Nanobody design against a DUF6879 domain-containing protein

The surface this nanobody covers is a largely helical patch, where alanines, a proline and a phenylalanine lie among glutamates and glutamines. It belongs to a DUF6879 domain-containing protein from Actinomycetes, and the starting binder meets it mainly with CDR2, helped by CDR3. All structures and binding effects here come from computer prediction, not laboratory measurement.

Target sequence: MGTPLTDDEFADQLRMFDHTAFRLELQPAYLEPSEHDTVAKFLAGSPEPPTQVPGLAAWFEQIAELTQQGKRIERVRVHEDPPTDYQRWERWIGRWNVEAGEEIHYLTRARAHEIGLLPAAGNVDWWLLDSSRLIMMRFDEVGHRISNELVTDPATVVQACAWRDLAVHYAAPTNARSAAA

Starting nanobody: QVQLVESGGGLVQAGGSLRLSCAVSGRTLGIIQSGWFRQAPGKEREFVATIFRHLGTTLYADSVKGRFTISRDTAKNMVFLQMNSLKIEDTALYYCAVNRGFFVDGLEDPDKYDYWGQGTQVTVSS

The two are predicted to dock like this:
């Protein structure tokens, strides 16, 4: 059971961690307002430079600031094979995240089951911050974010650390090779 | 604790150019975004241009794209707006603004900027 976070409180957590942030991404698509038009343009065959999309530009800048402070931002994206349309866009955009300093790894859903990550890790996305606190992110069926909850229960956090380590171990590669995959 | 002072405004004929400057002083560490906004008489403030600190990415309002250029000198804590091919509708009070926090949405929203200058008037005559 967690403490609900407002959107501003969630954003603050992502700016104010001391050392590391890890995200597990499990949804086949996300409905983010800042991405709506650029995803549609990509799928129509007329992609725009991601650096000209305000929400993406802001996120890339945040990554650059945090990584220049010596912090690490990392994620594992669990994708379908073949990927969904949204996941095709994520694979295309991901090199800009990597160039800004984010570490992105990919793992097929089938592989996640083979290694024992799923179904054990559940179906809720999360951020693990400083290996000490967890933000559970719930989404509806179409990818709209419903809630964010801060969880600091030690047993739950320790389990999330184990799932992170498992996912990262089997999902390598990192950096530029990840963006190409 | 952050002070912004704009300069470089004035009267200019349509088709002319002006260069606006914004001197940023005080607790400038942590500024991640600097921008220009403008307000014509009887209108709301509108976004003109922004530049990000680390990556140097620039974004422009459609109405000024290709005519205006935002730039900065990070060593001197200065932000600039080069305005070319000025039009009568560019007449406005121009504000420099900075944001020390992160935000994902609302880059064009004035309410998302923490600190503002007093503004410098640009008047474009026919």
């Amino acid at each position: 059971m967690g403490t609900p976070l407002t959107d501003d409180e969630f954003a603050d957590q992502l700016r104010m961690f001391d050392h590391t942030a890890f995200r597990l991404e499990l949804q086949p698509a996300y409905l983010e307002p800042s991405e709506h038009d650029t995803v549609a343009k990509f799928l129509a065959g007329s992609p725009e430079p991601p650096t000209q999309v305000p929400g993406l530009a802001a996120w890339f800048e945040q990554i650059a600031e945090l990584t220049q402070q010596g912090k690490r931002i990392e994620r594992v994206r669990v994708h379908e094979d073949p990927p969904t349309d949204y996941q095709r866009w994520e694979r295309w955009i991901g090199r800009w995240n990597v160039e800004a300093g984010e570490e992105i790894h990919y793992l097929t859903r089938a592989r996640a089951h083979e290694i024992g990550l799923l179904p054990a890790a559940g179906n809720v996305d999360w951020w693990l911050l400083d290996s000490s606190r967890l933000i559970m992110m719930r989404f509806d069926e179409v990818g709209h974010r419903i809630s964010n909850e801060l969880v600091t229960d030690p047993a739950t956090v320790v389990q999330a650390c184990a799932w992170r380590d498992l996912a990262v171990h089997y999902a390598a590669p990192t950096n530029a090779r990840s963006a190409a995959a | 604790q952050v002070q912004l002072v704009e300069s470089g405004g004035g009267l200019v004929q349509a088709g002319g150019s002006l260069r606006l400057s914004c001197a940023v002083s005080g607790r400038t560490l942590g500024i991640i975004q600097s921008g220009w906004f403008r307000q014509a008489p009887g209108k709301e403030r509108e976004f003109v241009a922004t530049i990000f600190r680390h990556l140097g990415t620039t974004l422009y309002a459609d109405s000024v794209k290709g005519r205006f250029t935002i730039s900065r000198d990070t060593a001197k804590n200065m932000v600039f707006l080069q305005m070319n091919s000025l039009k009568i509708e560019d007449t406005a009070l121009y504000y420099c603004a900075v944001n020390r926090g992160f935000f994902v949405d609302g880059l064009e929203d004035p309410d998302k900027y923490d600190y503002w200058g007093q503004g410098t008037q640009v008047t474009v005559s026919s």

Residues are numbered sequentially along each chain, without an antibody numbering scheme. Mutations are always in the binder, and each candidate is built from and compared with the current lead, the best design so far.

Q: Binder Thr57, in CDR2, rests against target Thr51. How is predicted binding affected by Thr57Ile?

A: Negatively. Isoleucine keeps that contact and also reaches target Ala57, so the contacts do not explain the decline. The starting design remains the lead.

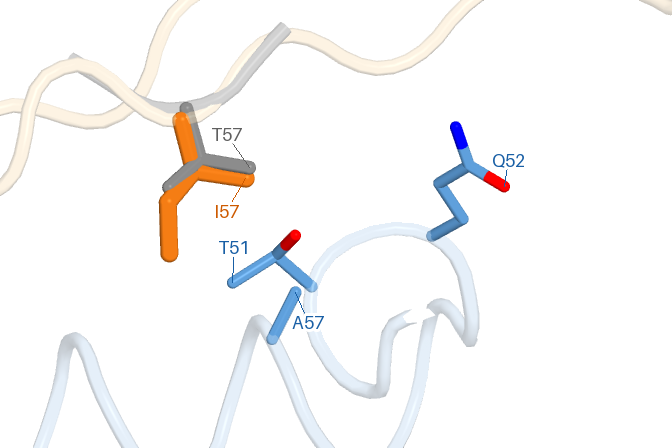
Thr57Ile beside target Thr51, Gln52 and Ala57, with the old side chain gray, the new one orange and target residues blue. These views use one predicted model apiece and draw its polar contacts as dashes; the discussion ignores those that don't recur across predictions.

Q: Binder Thr58 makes a backbone hydrogen bond with target Gln52, while Asp105 in CDR3 grazes target Ser34. Is modelled binding enhanced by Thr58Asn + Asp105Tyr?

A: No, it is greatly diminished, and the pair is dropped. The binder cannot be placed reliably on the target. Losing threonine's branching might loosen CDR2, or tyrosine might crowd the interface edge.

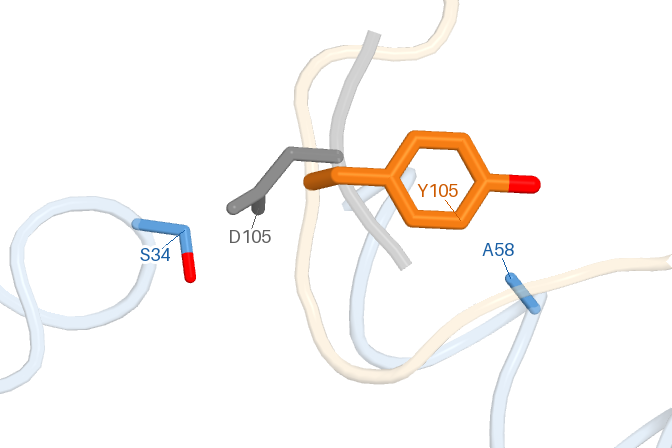
Asp105Tyr with target Ser34 and Ala58.

Q: Binder Leu59 lies against target Gln52 and Pro54, and binder Leu107 against target Pro54 and Ala58. Does Leu59Met + Leu107Pro do anything to predicted binding?

A: Yes, it weakens it, so both leucines stay. No dependable complex emerges. Either mutation could disturb the hydrophobic cover over target Pro54, since methionine is more flexible and proline restricts the backbone.

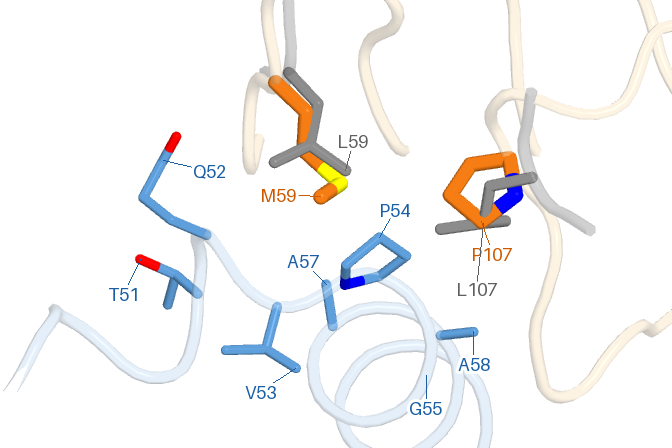
Leu59Met + Leu107Pro near target Gln52, Pro54 and Ala58.

Q: Binder Leu55, in CDR2, nestles against target Phe60, Glu61 and Ala64, with a backbone hydrogen bond to Glu61. How does Leu55Ile affect computed binding?

A: Negatively, and the lead is unchanged. Isoleucine trades target Ala64 for Ala57. Binder His54 and Thr57 gain hydrogen bonds, but binder Thr58 and Leu59 lose hold of target Gln52. The earlier branch in the side chain seems to shift the loop, suggesting that shape matters here as well as hydrophobicity.

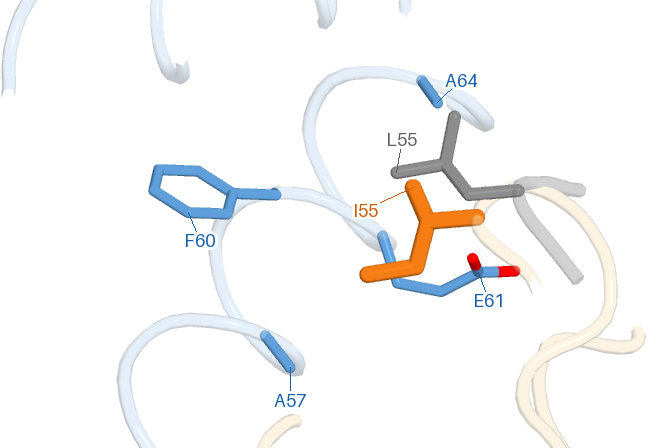
Leu55Ile among target Ala57, Phe60, Glu61 and Ala64.

Q: In CDR2, Phe52 covers target Ala57, Ala58 and Glu61, and its neighbour Arg53 has a backbone hydrogen bond with that glutamate. Is predicted binding enhanced by Phe52Leu + Arg53Thr?

A: No, it falls sharply, leaving the binder's position uncertain, and neither mutation is kept. The pair removes both a broad ring and a positive charge beside an acidic helix, and either loss could matter.

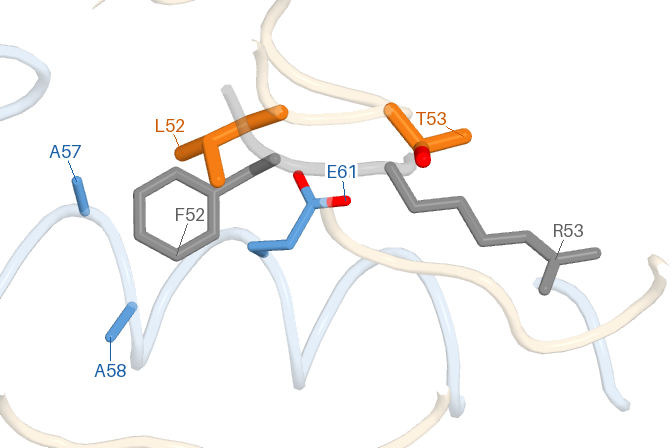
Phe52Leu + Arg53Thr with target Ala57, Ala58 and Glu61.

Q: Binder Phe52 and Leu107 both touch target Ala58, with the first also meeting Ala57 and Glu61 and the second Pro54. Does Phe52Leu + Leu107Phe change modelled binding at all?

A: Yes, it weakens it severely, and the lead stands. No trustworthy arrangement is found. The swap preserves overall composition, so the location of the ring appears to matter.

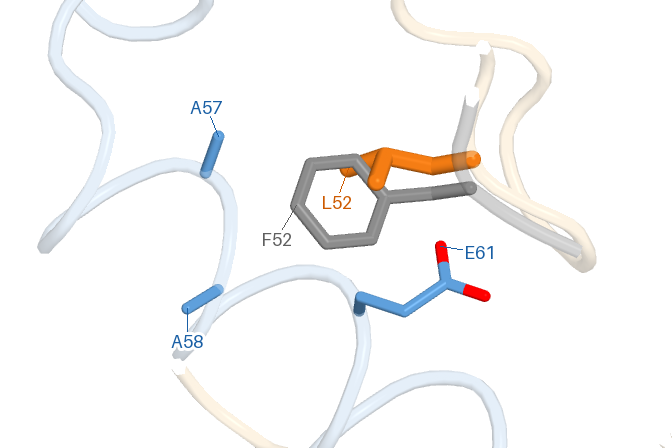
Phe52Leu with target Ala57, Ala58 and Glu61.

Q: Binder Phe52 lies over target Ala57, Ala58 and Glu61, while Phe102 in CDR3 leans on target Arg15 and Gln62. How is computed binding affected by Phe52Leu + Phe102Tyr?

A: Negatively, so both phenylalanines stay. Leu52 misses target Ala58, and Tyr102 finds no lasting contact. Binder Leu59 gains target Ala57, but binder Leu107 slips off target Pro54. Every candidate carrying Phe52Leu has declined, which hints that leucine covers too little, though the mutation is never tested alone.

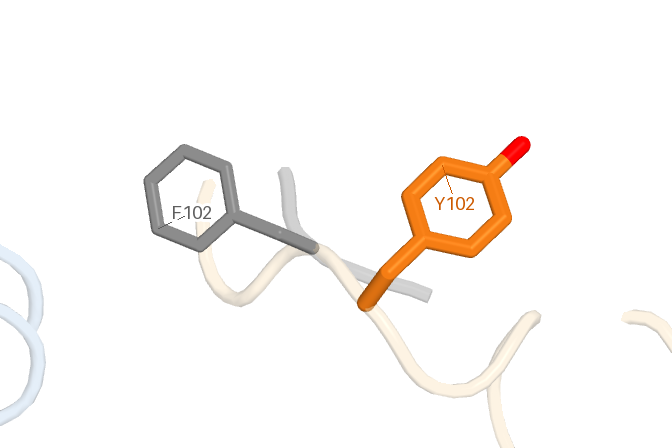
Phe102Tyr, with the old binder laid onto the new pose and no target residue close enough to draw.

Q: Binder Ile32, in CDR1, brushes target Glu61 and Glu65, and binder Leu59 contacts target Gln52 and Pro54. Does Ile32Leu + Leu59Val enhance predicted binding?

A: No, it diminishes it greatly, and the candidate is discarded. Its placement is unreliable. Valine may be too short to reach target Pro54, but the CDR1 mutation could also be responsible.

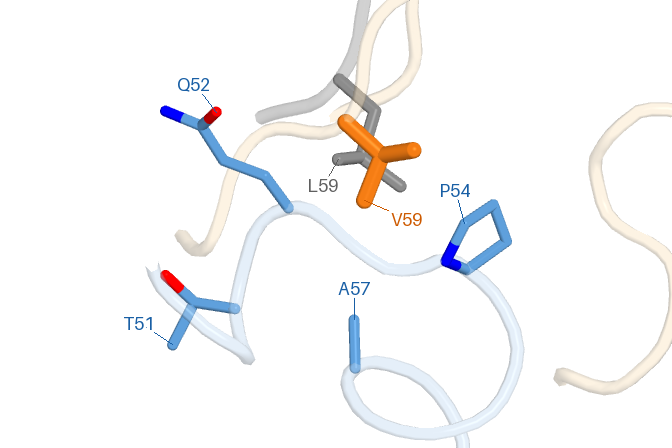
Leu59Val with target Thr51, Gln52, Pro54 and Ala57.

Q: In CDR3, Gly101 has no consistent target contact, and Val104 only skims target Pro54 and Ala58. Does Gly101Arg + Val104Leu do anything to modelled binding?

A: Yes, it strengthens it, and this becomes the current lead. Leu104 settles against target Ala58 and Trp59, and binder Phe102 gains target Glu61. The longer leucine plausibly fills a hydrophobic space. Arg101 has no stable partner in this model, although its contribution cannot be excluded.

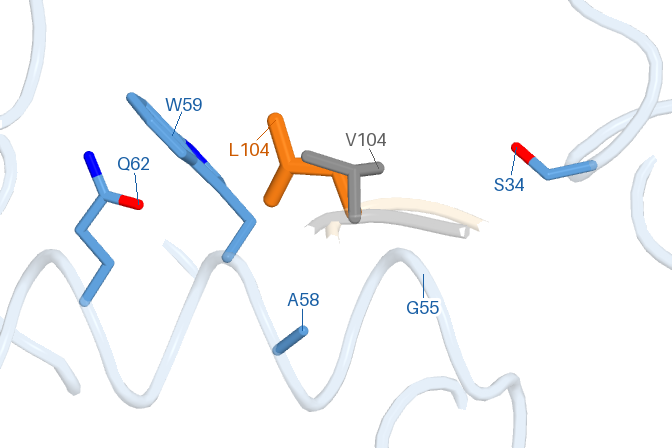
Val104Leu near target Gly55, Ala58, Trp59 and Gln62.

Q: Binder Ile32 sits at the fringe of target Glu61 and Glu65, and binder Leu107 rests on target Pro54. How is predicted binding affected by Ile32Asn + Leu107Trp?

A: Very negatively, and neither is adopted. The complex cannot be modelled with confidence. Proline, phenylalanine and tryptophan at binder position 107 all accompany declines, suggesting that leucine's shape suits it, but each arrives with another mutation.

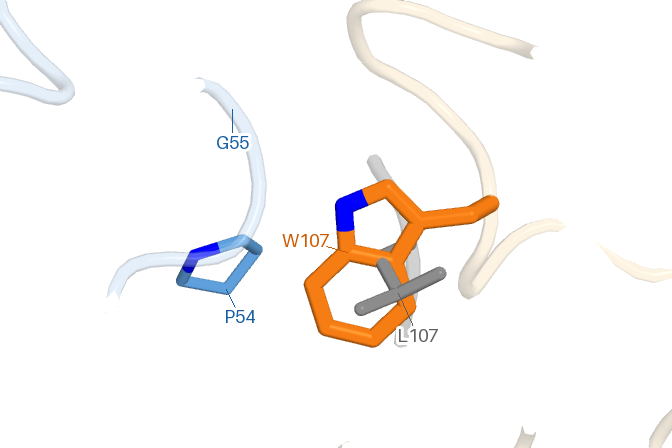
Leu107Trp beside target Pro54 and Gly55.

Q: Binder His54, in CDR2, touches target Glu61, Glu65 and Gln68, hydrogen bonding to Gln68 and, through the backbone, to Glu61. Is computed binding enhanced by His54Arg?

A: Yes, and it joins the current lead. Arg54 keeps the backbone bond, lies along target Ala64, Glu65 and Gln68, and forms a salt bridge with Glu65, as binder Arg53 now does too. A long, reliably positive side chain probably suits this acidic spot well enough to outweigh the lost hydrogen bond to target Gln68.

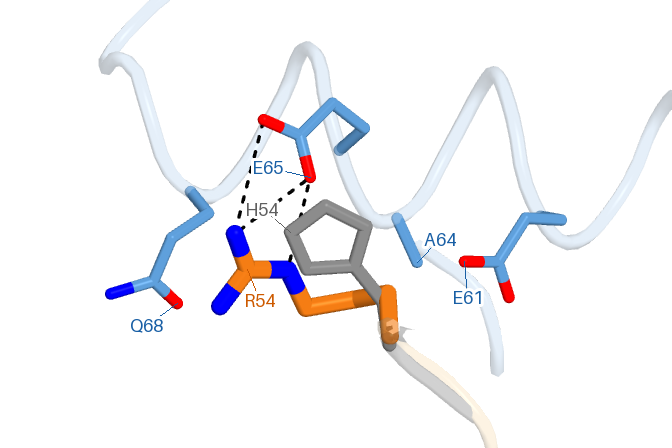
His54Arg with target Glu61, Ala64, Glu65 and Gln68.

Q: In CDR1, Leu29 makes no persistent target contact, and Ile32 just reaches target Glu61. Does Leu29Asp + Ile32Val alter predicted binding at all?

A: Yes, it strengthens it, and both are carried forward. Asp29 has no steady partner either, and Val32 grazes target Glu65. In CDR2, Gly56 and Thr57 gain hydrogen bonds to target Glu61 while Arg53 loses its own. The benefit may be indirect, with the altered CDR1 letting its neighbouring loop settle differently.

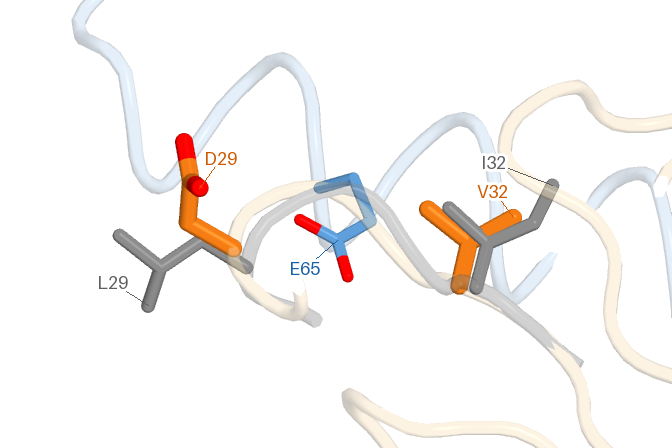
Leu29Asp + Ile32Val with target Glu65.

Q: Binder Phe52 now presses against target Ala58 and Glu61. How is modelled binding affected by Phe52Glu?

A: Very negatively, so phenylalanine stays. No credible binding position is found. Glutamate removes the ring's nonpolar cover and brings a negative charge near target Glu61, probably adding repulsion to poor packing.

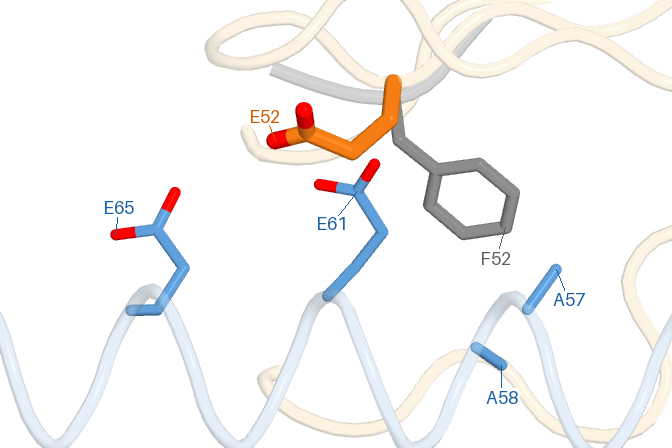
Phe52Glu laid onto the earlier design's pose, with target Ala57, Ala58, Glu61 and Glu65.

Q: Binder Leu55 still fits against target Phe60, Glu61 and Ala64 and keeps its backbone bond to Glu61. Is predicted binding enhanced by Leu55His?

A: No, it is greatly diminished, and the lead holds. The docking becomes uncertain. A flat, polar ring is probably a poor match for this hydrophobic spot, where even isoleucine falls short of leucine.

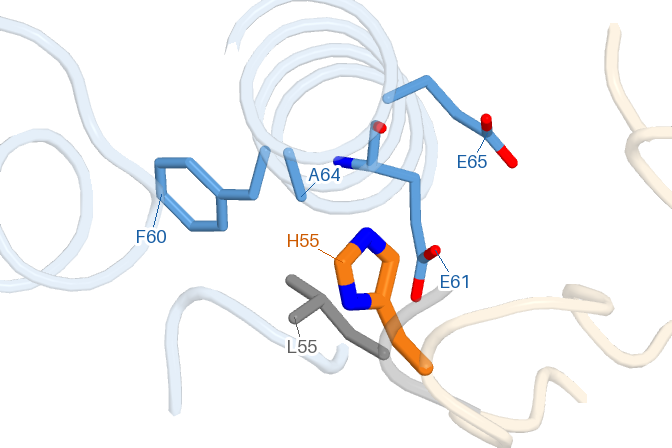
Leu55His laid onto the earlier design's pose, with target Phe60, Glu61, Ala64 and Glu65.

Q: Binder Thr57 touches target Thr51 and hydrogen bonds to target Glu61, while Glu108 in CDR3 has no regular contact. Does Thr57Ile + Glu108Leu do anything to computed binding?

A: Yes, it strengthens it, giving a new lead. Ile57 gives up the side-chain hydrogen bond but keeps the backbone one, and spreads across target Thr51, Ala57, Phe60 and Glu61. Leu108 reaches target Pro54, and binder Leu59 gains target Ala57. Since Thr57Ile alone is unfavorable in the starting design, the gain may come from Leu108, or isoleucine may fit only in the changed surroundings.

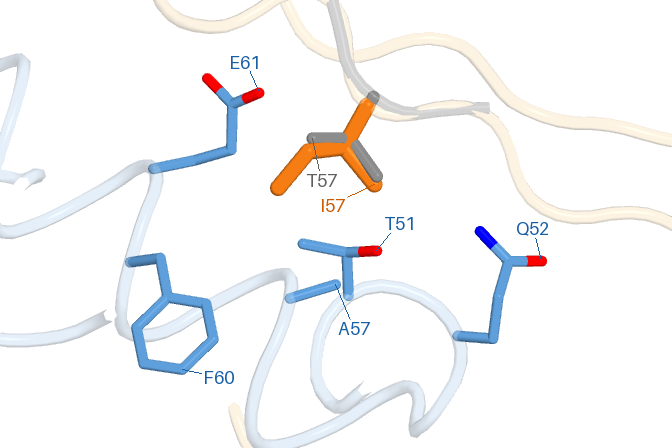
Thr57Ile among target Thr51, Gln52, Ala57, Phe60 and Glu61.

Q: Binder Arg53 forms a salt bridge with target Glu65, and binder Leu104 sits against target Ala58 and Trp59. How is predicted binding affected by Arg53Ser + Leu104Ala?

A: Very negatively, and both are rejected. Ser53 makes only a backbone bond to target Glu61, and Ala104 hardly reaches target Gly55. Binder Gly56 and Ile57 lose their backbone bonds to target Glu61, and binder Asp105 approaches the like-charged target Asp8. New contacts by binder Phe52 and Phe102 apparently cannot offset the lost charge pairing and hydrophobic bulk.

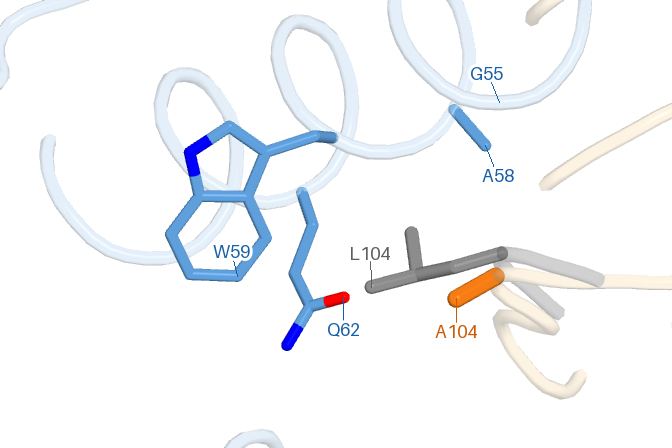
Leu104Ala with target Gly55, Ala58, Trp59 and Gln62.

Q: Binder Arg53 pairs with target Glu65, and binder Leu55 meets target Phe60, Glu61 and Ala64. Is modelled binding enhanced by Arg53Ile + Leu55His?

A: No, it drops steeply, with no convincing complex, and the lead is retained. Isoleucine cannot form a salt bridge, but Leu55His alone already causes a large predicted loss, so this says little about binder position 53.

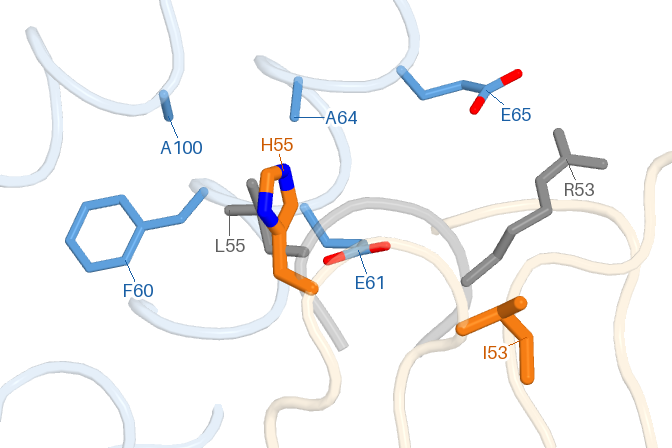
Arg53Ile + Leu55His near target Phe60, Glu61, Ala64 and Glu65.

The best design overall carries Leu29Asp + Ile32Val + His54Arg + Thr57Ile + Gly101Arg + Val104Leu + Glu108Leu. It is predicted to bind far better than the start, with a confidently modelled interface. In this complex, binder Arg101 forms a salt bridge with target Asp12, although it also lies close to the positive target Arg15.

Final nanobody: QVQLVESGGGLVQAGGSLRLSCAVSGRTDGIVQSGWFRQAPGKEREFVATIFRRLGITLYADSVKGRFTISRDTAKNMVFLQMNSLKIEDTALYYCAVNRRFFLDGLLDPDKYDYWGQGTQVTVSS

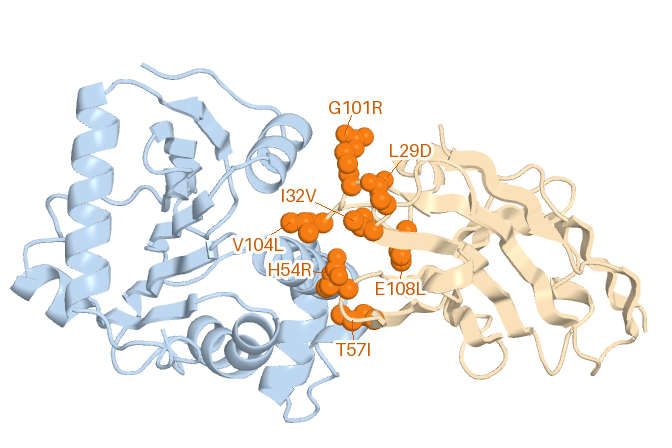
The whole final complex, with the target pale blue, the binder pale orange and side chains that differ from the start as orange spheres.

The predictions favor an interface carried by binder positions 52 to 59 in CDR2. They prefer phenylalanine at 52 over target Ala58 and Glu61, leucine at 55 against target Phe60 and Ala64, and arginines at 53 and 54 facing target Glu65. Backbone hydrogen bonds to target Glu61 and Gln52 anchor this loop, and isoleucine at binder 57 appears to depend on context.

Around that core, the models favor binder leucines at 104 against target Ala58 and Trp59 and at 59, 107 and 108 around target Pro54, with phenylalanine at 102 near target Gln62. These preferences, like those for binder Arg53, Arg101, Asp29 and Val32, rest on paired mutations and are less certain. The predictions argue most clearly against negative charge at binder 52 and a polar ring or altered branching at 55, and more tentatively against shrinking 53 or 104 or putting rings at 107.